Substitutions in an antibody Fv against a DUF2188 domain-containing protein

The target is a DUF2188 domain-containing protein from Sphingomonadaceae, possibly one domain of it: MDKFTLHKDAKTEKWRLEKEGSDRAVKLFDKKADATKGGALADAIGKGGGSVRIRKVDNTIQEERTIRPAKDPRKSKG

The starting antibody Fv, with residues numbered sequentially along each chain (VH, then VL): VH: QVQLKESGPGILQPSQTLSLTCSFSGFSLSTSYVIVSWIRQPSGKGLEWLAHIWPMDTKVYNPSLKSRLKISKDTSNNQVFLKITSVDTADTATYYCVQRYSGYWGQGTSVTVSS VL: DIVLTQSPGSLAVSLGQRATISCRASESLEEYDESELHWYQQKPGQPPKLLIYRASNRASGIPDRFSGSGSRTDFTLTINPVEADDVATYYCQQELNSPWTFGAGTKLEIK

Predicted structure:
Amino acid sequence: MDKFTLHKDAKTEKWRLEKEGSDRAVKLFDKKADATKGGALADAIGKGGGSVRIRKVDNTIQEERTIRPAKDPRKSKG
Amino acid sequence: QVQLKESGPGILQPSQTLSLTCSFSGFSLSTSYVIVSWIRQPSGKGLEWLAHIWPMDTKVYNPSLKSRLKISKDTSNNQVFLKITSVDTADTATYYCVQRYSGYWGQGTSVTVSS
Amino acid sequence: DIVLTQSPGSLAVSLGQRATISCRASESLEEYDESELHWYQQKPGQPPKLLIYRASNRASGIPDRFSGSGSRTDFTLTINPVEADDVATYYCQQELNSPWTFGAGTKLEIK
Repeated sequence: MDKFTLHKDAKTEKWRLEKEGSDRAVKLFDKKADATKGGALADAIGKGGGSVRIRKVDNTIQEERTIRPAKDPRKSKG
Repeated sequence: QVQLKESGPGILQPSQTLSLTCSFSGFSLSTSYVIVSWIRQPSGKGLEWLAHIWPMDTKVYNPSLKSRLKISKDTSNNQVFLKITSVDTADTATYYCVQRYSGYWGQGTSVTVSS
Repeated sequence: DIVLTQSPGSLAVSLGQRATISCRASESLEEYDESELHWYQQKPGQPPKLLIYRASNRASGIPDRFSGSGSRTDFTLTINPVEADDVATYYCQQELNSPWTFGAGTKLEIK
């Protein structure tokens, strides 16, 4: 299962969604709520899903969310 | 007050294994989101990134040195380690540990490889 | 590997004047409309000290006579006015892709 972290970047003050071992952010968010509301994490991670460790401003662990792999229900036209 | 402090052998002989320790204070490796890098600098020369270790133990190495590098951590003792095998005089440098995203560097530990 | 080319290798500037240091990347350093290019100051016997992050943002406690500009592949560190305390070597660094790389450095002296 792919492992991700949502944390606040101390240099830029933006929230970074990062995959373990990948130097580039999956996505940046201006506010934590933009990342944690609705399906924003699922959309950012994509259909492979994964485990997201969500951290507080002080970088301690707030929670972990498991995002299940998406089924591909509509491959044909939209 | 986050602090990083490197320690190492000071002097060692060619072909030996260099073992370095980075000790942290001011936060806990077990609960903090910390990516730790090792960077070295030969006297009067530039900076070279060696490796880093991610919070969930993913390890990334400089490809030019990968066969000789091993990074690891002990979160219970708040330490990160780097080993460099089969050293030679080209490994003589000051070695730094660095916390990503914070810009915090340790003071460095000097390592000399001499016959 | 992303190569960072700094110029000049050394620079002598009178007190009170402007110093300009260039860093050019072999490929774009852009991530989400910001460039992952940082500037460090290093004095002999000391670790590098962060001056500028993501091309143009001053680190905490850095005086505003230090400024950074540029994007993608072409970056500039400007020191204006130069003071005696600024005698040091300056490095650019990228954190966009491993291996993380540094420029070769620019040594600033007072003439």

Every structure and every binding outcome below was computed by a model; none was measured in the laboratory.

1. The first trial paired two substitutions in the starting Fv, the first incumbent: VH T31S in CDR-H1 and VH M56L in CDR-H2. T31 made a backbone hydrogen bond to the target's R55. M56 lay against the target's K3, E20 and R53 and made a backbone hydrogen bond to E20. The double mutant is expected to be a weaker binder, so the incumbent stayed. S31 and L56 kept all of these modelled contacts, so the contacts do not explain the loss, and the pairing leaves open which substitution caused it.

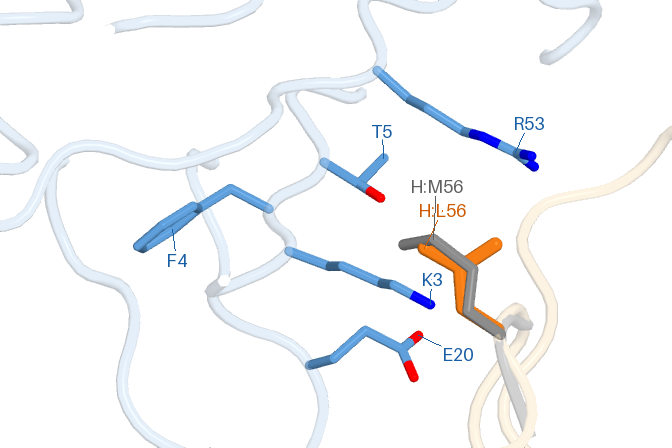
Close-up of VH M56L with the target's K3, F4, T5, E20 and R53; the old side chain is gray, the new one orange and the target's residues blue. In every panel, a dashed line is a polar contact in that particular model; only those that persist from model to model count as bonds in the text.

2. Next came VH Y33L, in CDR-H1. Y33 rested on the target's T5, H7, R55 and N59 and hydrogen-bonded to E18. The substitution is predicted to be harmful, and the incumbent was kept. L33 still touched the same four residues, but the hydrogen bond to E18 was gone. Leucine is nonpolar and cannot replace that bond, which probably accounts for at least part of the predicted loss.

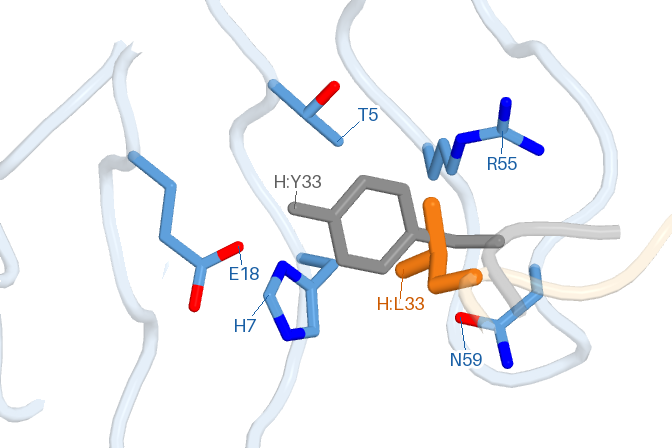
Close-up of VH Y33L with the target's T5, H7, E18, R55 and N59.

3. VL R54E reversed a charge in CDR-L2. R54 formed a salt bridge with the target's D9, hydrogen-bonded to T12 and lay against it, though it also sat near the like-charged R16. The result was a predicted loss, and the incumbent did not change. E54 turned to the target's K11, making a salt bridge there, but gave up D9 and T12. The likely reason is that a negative side chain cannot pair with D9, and the new bridge did not make up for it.

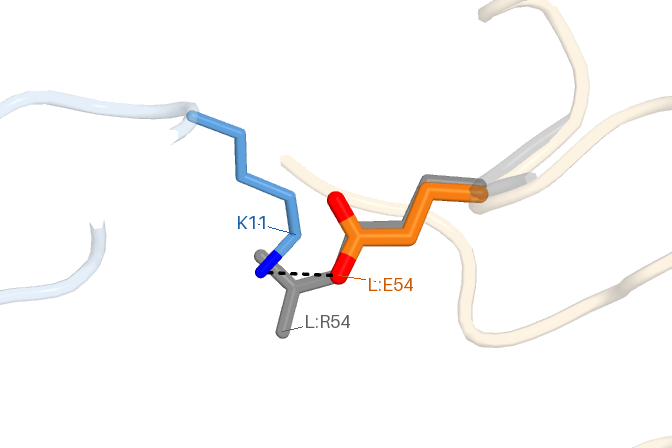
Close-up of VL R54E with the target's K11, the old binder laid onto the new pose.

4. Two light-chain substitutions were made together: VL Y32A in CDR-L1 and VL E95Y in CDR-L3. The Y32 side chain hydrogen-bonded to the backbone of the target's V26 and covered K27 and L28; E95 only grazed D23. The pair is predicted to be harmless overall, with no gain to carry forward, so the incumbent stood. A32 retained just a slight contact with L28, while Y95 settled against D23. VL E34 also picked up a salt bridge with R16. These new contacts may have offset the loss of the tyrosine, but the trial cannot separate the two substitutions.

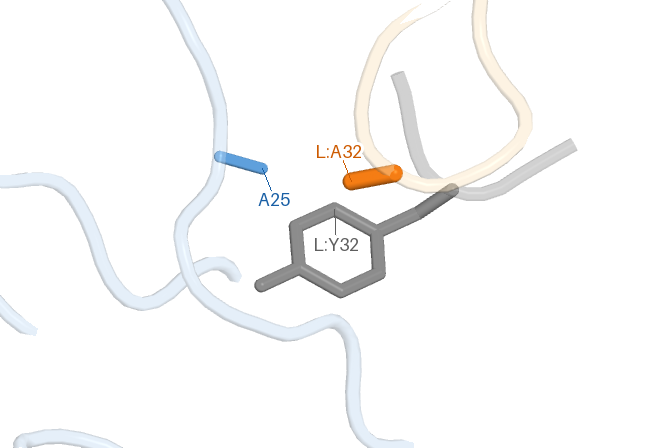
Close-up of VL Y32A with the target's A25, the old binder laid onto the new pose.

5. VH G103F placed a large aromatic side chain in CDR-H3, where G103 had made only marginal contact with the target's K11. The model expects binding strength to be essentially unchanged, and the incumbent remained. F103 did lie against K11. The added contact was apparently worth little, perhaps because a lysine at the surface offers a nonpolar ring only modest benefit.

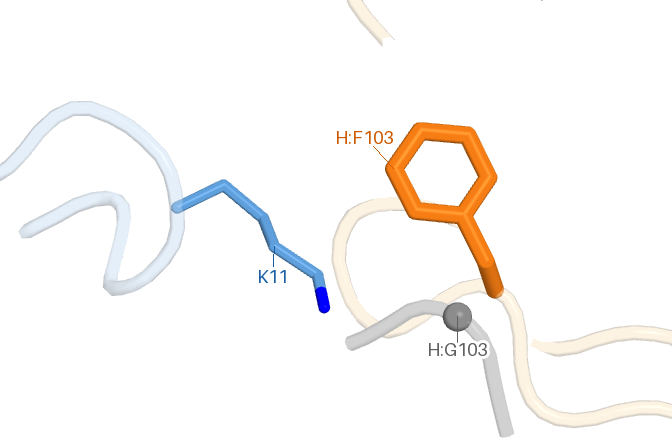
Close-up of VH G103F with the target's K11.

6. VH S32A removed a hydroxyl from CDR-H1. S32 sat at the edge of the interface, lightly touching the target's R55 and N59. This substitution, too, is predicted to be harmless, neither helping nor hurting, and the incumbent was retained. A32 kept a light touch on R55 alone. S32 had made no hydrogen bond to the target, so there was little to lose.

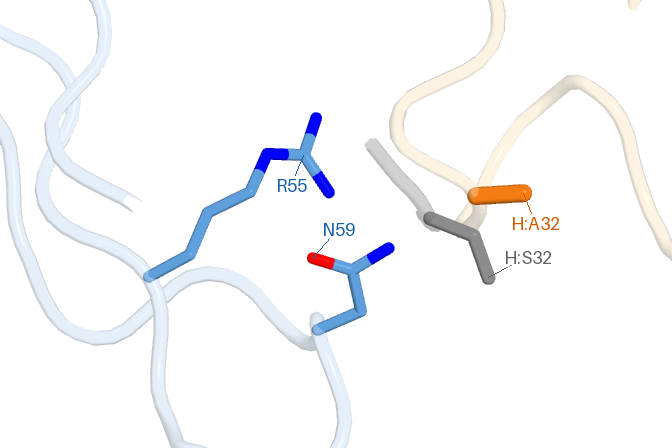
Close-up of VH S32A with the target's R55 and N59.

7. VH T58P altered CDR-H2. T58 hydrogen-bonded to the target's E20 through both its backbone and its side chain, and lay against E20 and G21. P58 is expected to make the Fv a weaker binder; the incumbent held. The proline still touched E20, but both hydrogen bonds were gone. Proline has neither a side-chain hydroxyl nor a backbone N–H, which fits their disappearance and probably the predicted loss. Several contacts elsewhere also shifted, including the bond from VH R100 to the backbone of D23, which was lost.

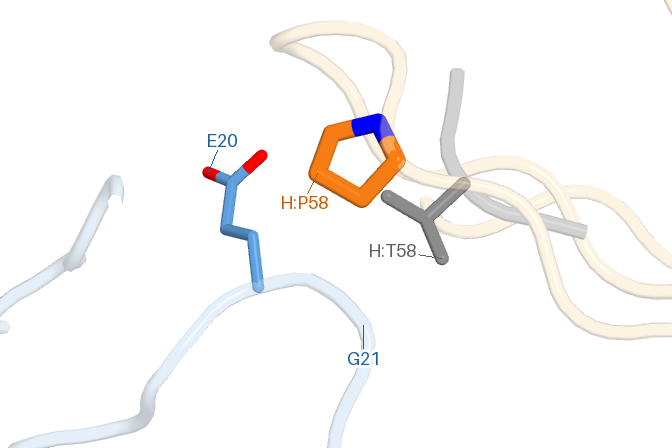
Close-up of VH T58P with the target's E20 and G21.

8. This trial joined VH I35V in CDR-H1 to VH R100Y in CDR-H3. I35 had no steady contact with the target. The R100 side chain hydrogen-bonded to the backbone of D23 while lying close to the like-charged R16. Together the substitutions are predicted to be harmful, leaving the incumbent in place. Y100 still hydrogen-bonded to D23, and V35 remained out of contact. Losing arginine's positive charge near the target's acidic residues may have mattered, but the pairing prevents a firm assignment.

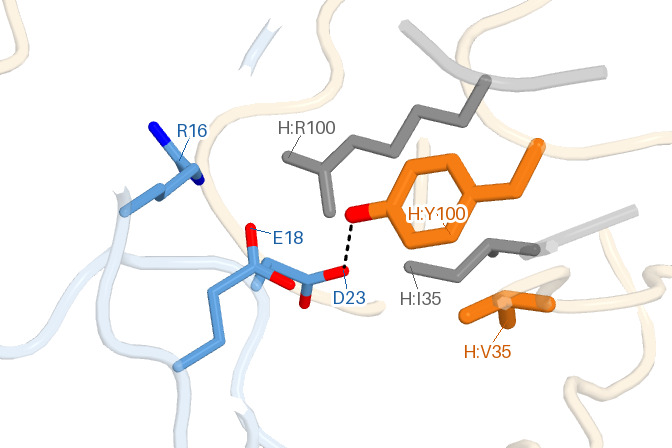
Close-up of VH R100Y and VH I35V with the target's R16, E18 and D23.

9. VH W54Q exchanged a large aromatic residue in CDR-H2 for a smaller polar one. W54 covered the target's E20, G21 and S22. A large predicted loss followed, and the incumbent was unchanged. The model gave no reliable placement of this variant on the target, so its contacts cannot be read. The likeliest cause is the loss of the broad aromatic surface, which glutamine cannot supply.

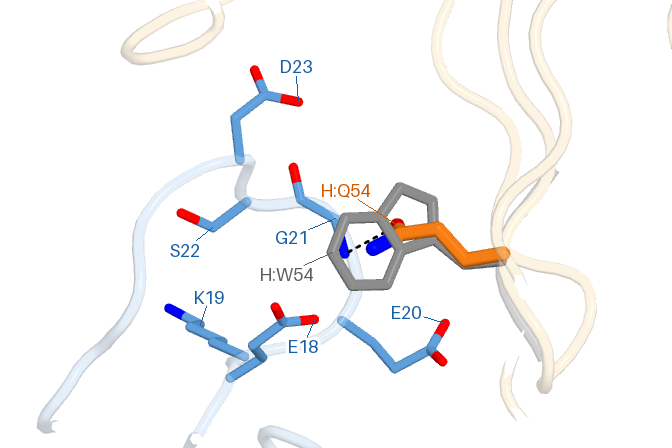
Close-up of VH W54Q with the target's E18, K19, E20, G21, S22 and D23.

10. VL E34G stripped a side chain from CDR-L1. E34 had come only lightly into contact with the target's T12 and K14. The model sees no real change in binding, and the incumbent stayed. G34 had no steady contact. Nearby, VL Y32 gained hydrogen bonds to the backbones of A25 and K27, while VL R54 lost its salt bridge with D9. An acidic side chain at position 34 therefore seems to have contributed little.

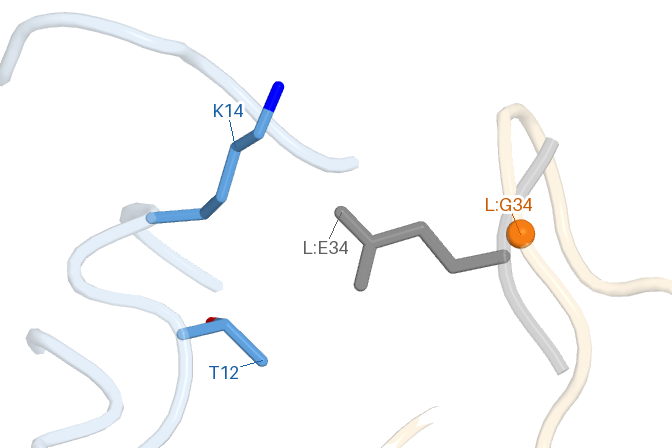
Close-up of VL E34G with the target's T12 and K14.

11. VH Y33E returned to the CDR-H1 tyrosine that touched the target's T5, H7, R55 and N59 and hydrogen-bonded to E18. The variant is expected to be a much weaker binder, and the incumbent was not replaced. E33 formed a salt bridge with R53 and reached R55 and I61, but its contacts with T5 and H7 and its bond to E18 were lost. A negative charge suits R53 but not the neighboring E18, and the new bridge evidently did not repay the loss of the tyrosine.

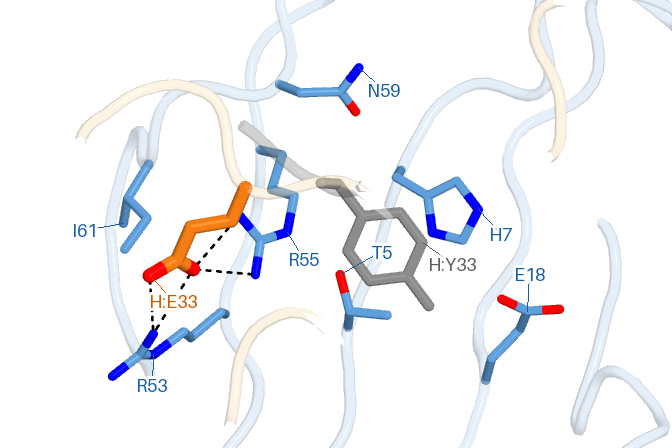
Close-up of VH Y33E with the target's T5, H7, E18, R53, R55, N59 and I61.

12. VH T58V tested the CDR-H2 threonine again, with its paired hydrogen bonds to the target's E20 and its contact with G21. The outcome was a predicted loss, and the incumbent continued. V58 touched E20 but made neither hydrogen bond. Valine is close to threonine in size but lacks the hydroxyl, so the lost polarity is the probable cause, as it may have been in part for T58P.

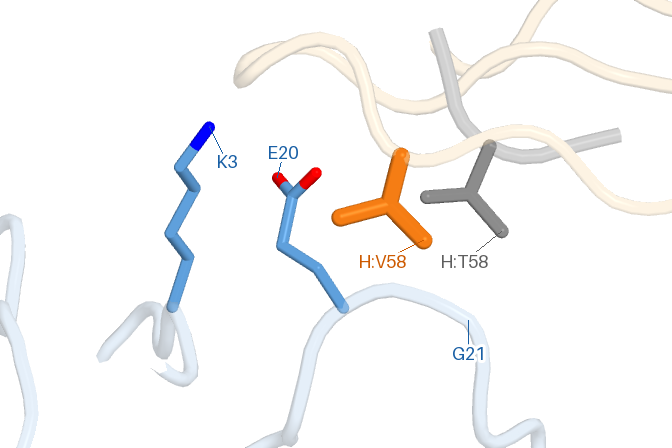
Close-up of VH T58V with the target's K3, E20 and G21.

13. VL E34L revisited the CDR-L1 position whose glutamate only skimmed the target's T12 and K14. This Fv is expected to be a stronger binder, and it became the new incumbent. L34 lay against T12. Because glycine at this position had changed nothing, removing the negative charge is unlikely to be the whole story; the nonpolar bulk of leucine probably matters.

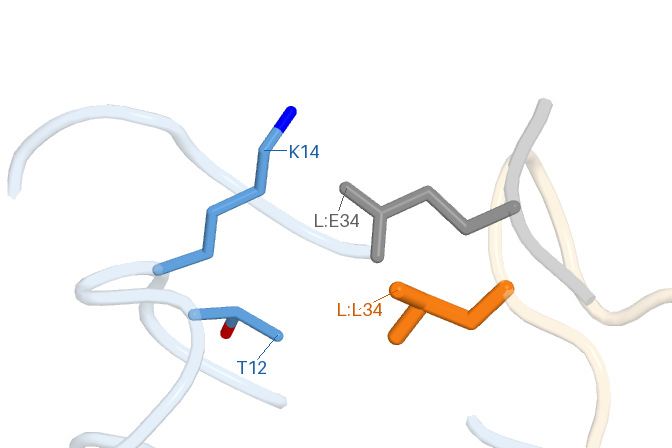
Close-up of VL E34L with the target's T12 and K14.

14. Built on the L34 Fv, this trial combined VL A59E in CDR-L2 with VL N97D in CDR-L3. A59 had no steady contact; N97 hydrogen-bonded to the target's R24. The pair is predicted to be helpful and was carried forward as the incumbent. E59 formed a salt bridge with K11, and D97 formed one with R24. Added negative charge facing basic residues is the likely reason, though the share due to each substitution is unknown. Other salt bridges appeared too: VH R100 with E18, VL E27 with R24 and VL D33 with K14.

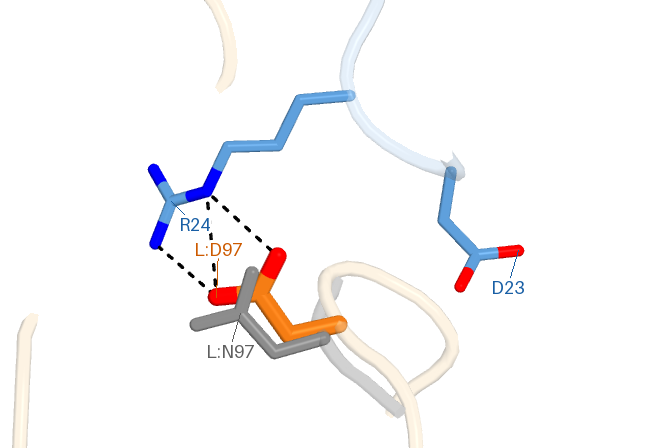
Close-up of VL N97D with the target's D23 and R24.

15. VH R100K in CDR-H3 was joined to VL L96G in CDR-L3. In the incumbent, R100 formed a salt bridge with the target's E18 near the like-charged R16, and L96 lay against R24. The double mutant is expected to be a weaker binder, so the incumbent was kept. K100 bridged to D23 instead, and G96 made a backbone hydrogen bond to R24. Glycine's missing side chain may have cost contact with R24, but the trial does not show which substitution did the harm.

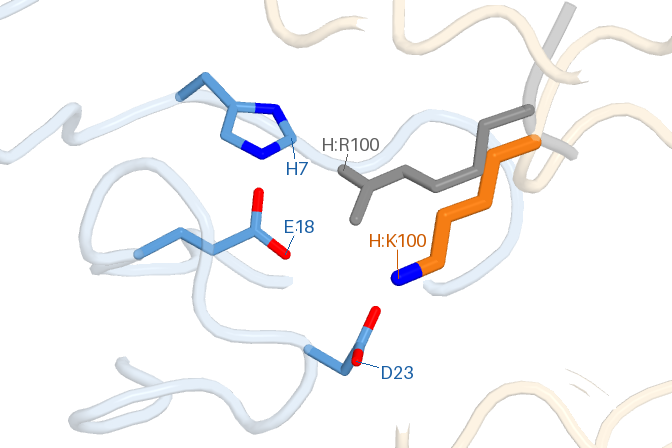
Close-up of VH R100K with the target's H7, E18 and D23.

16. VL E31L replaced a charged CDR-L1 residue. E31 formed a salt bridge with the target's R16, and its side chain hydrogen-bonded to the backbone of A25. Predicted binding was about the same, and the incumbent stood. L31 kept only faint contacts with R16, A25 and L28. Meanwhile VH R100 moved its salt bridge from E18 to D23, which may have compensated for the lost one.

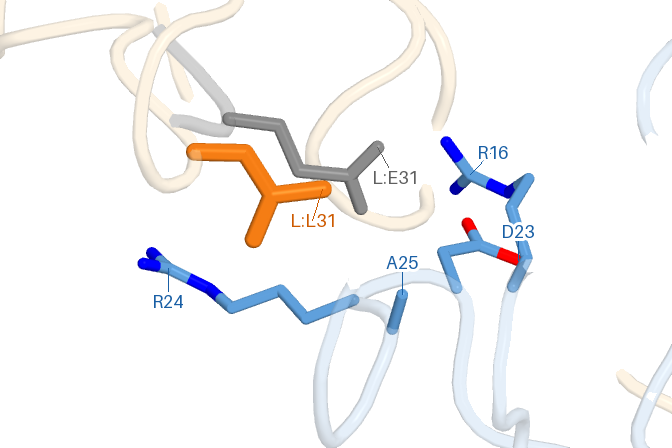
Close-up of VL E31L with the target's R16, D23, R24 and A25.

The best design by prediction is therefore the starting Fv with three light-chain substitutions, E34L, A59E and N97D: VH: QVQLKESGPGILQPSQTLSLTCSFSGFSLSTSYVIVSWIRQPSGKGLEWLAHIWPMDTKVYNPSLKSRLKISKDTSNNQVFLKITSVDTADTATYYCVQRYSGYWGQGTSVTVSS VL: DIVLTQSPGSLAVSLGQRATISCRASESLEEYDLSELHWYQQKPGQPPKLLIYRASNRESGIPDRFSGSGSRTDFTLTINPVEADDVATYYCQQELDSPWTFGAGTKLEIK

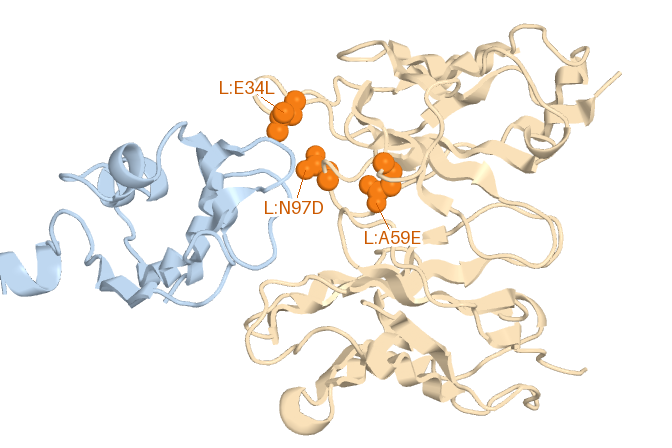
The whole final complex, target pale blue and binder pale orange, with the side chains that differ from the start as orange spheres.

For this target, the predictions favor a heavy chain that keeps its polar and aromatic anchors. Position 54 wants a large aromatic side chain over E20, G21 and S22. Position 33 wants tyrosine, which combines broad contact with a bond to E18; leucine lost that bond, and glutamate fared far worse. Position 58 wants threonine, whose bonds to E20 neither valine nor proline preserved. Arginine looks preferable at position 100, but both of its replacements were tested alongside other substitutions.

On the light chain, position 54 wants a positive side chain facing D9, and position 34 wants nonpolar bulk against T12. Acidic residues at 59 and 97 suit the basic K11 and R24, although they were tested only as a pair. Not every salt bridge is essential, however: leucine was tolerated at position 31. The main things to avoid are acidic side chains beside D9 or E18, the loss of hydrogen bonds to E20, and the assumption that any new contact will improve predicted binding.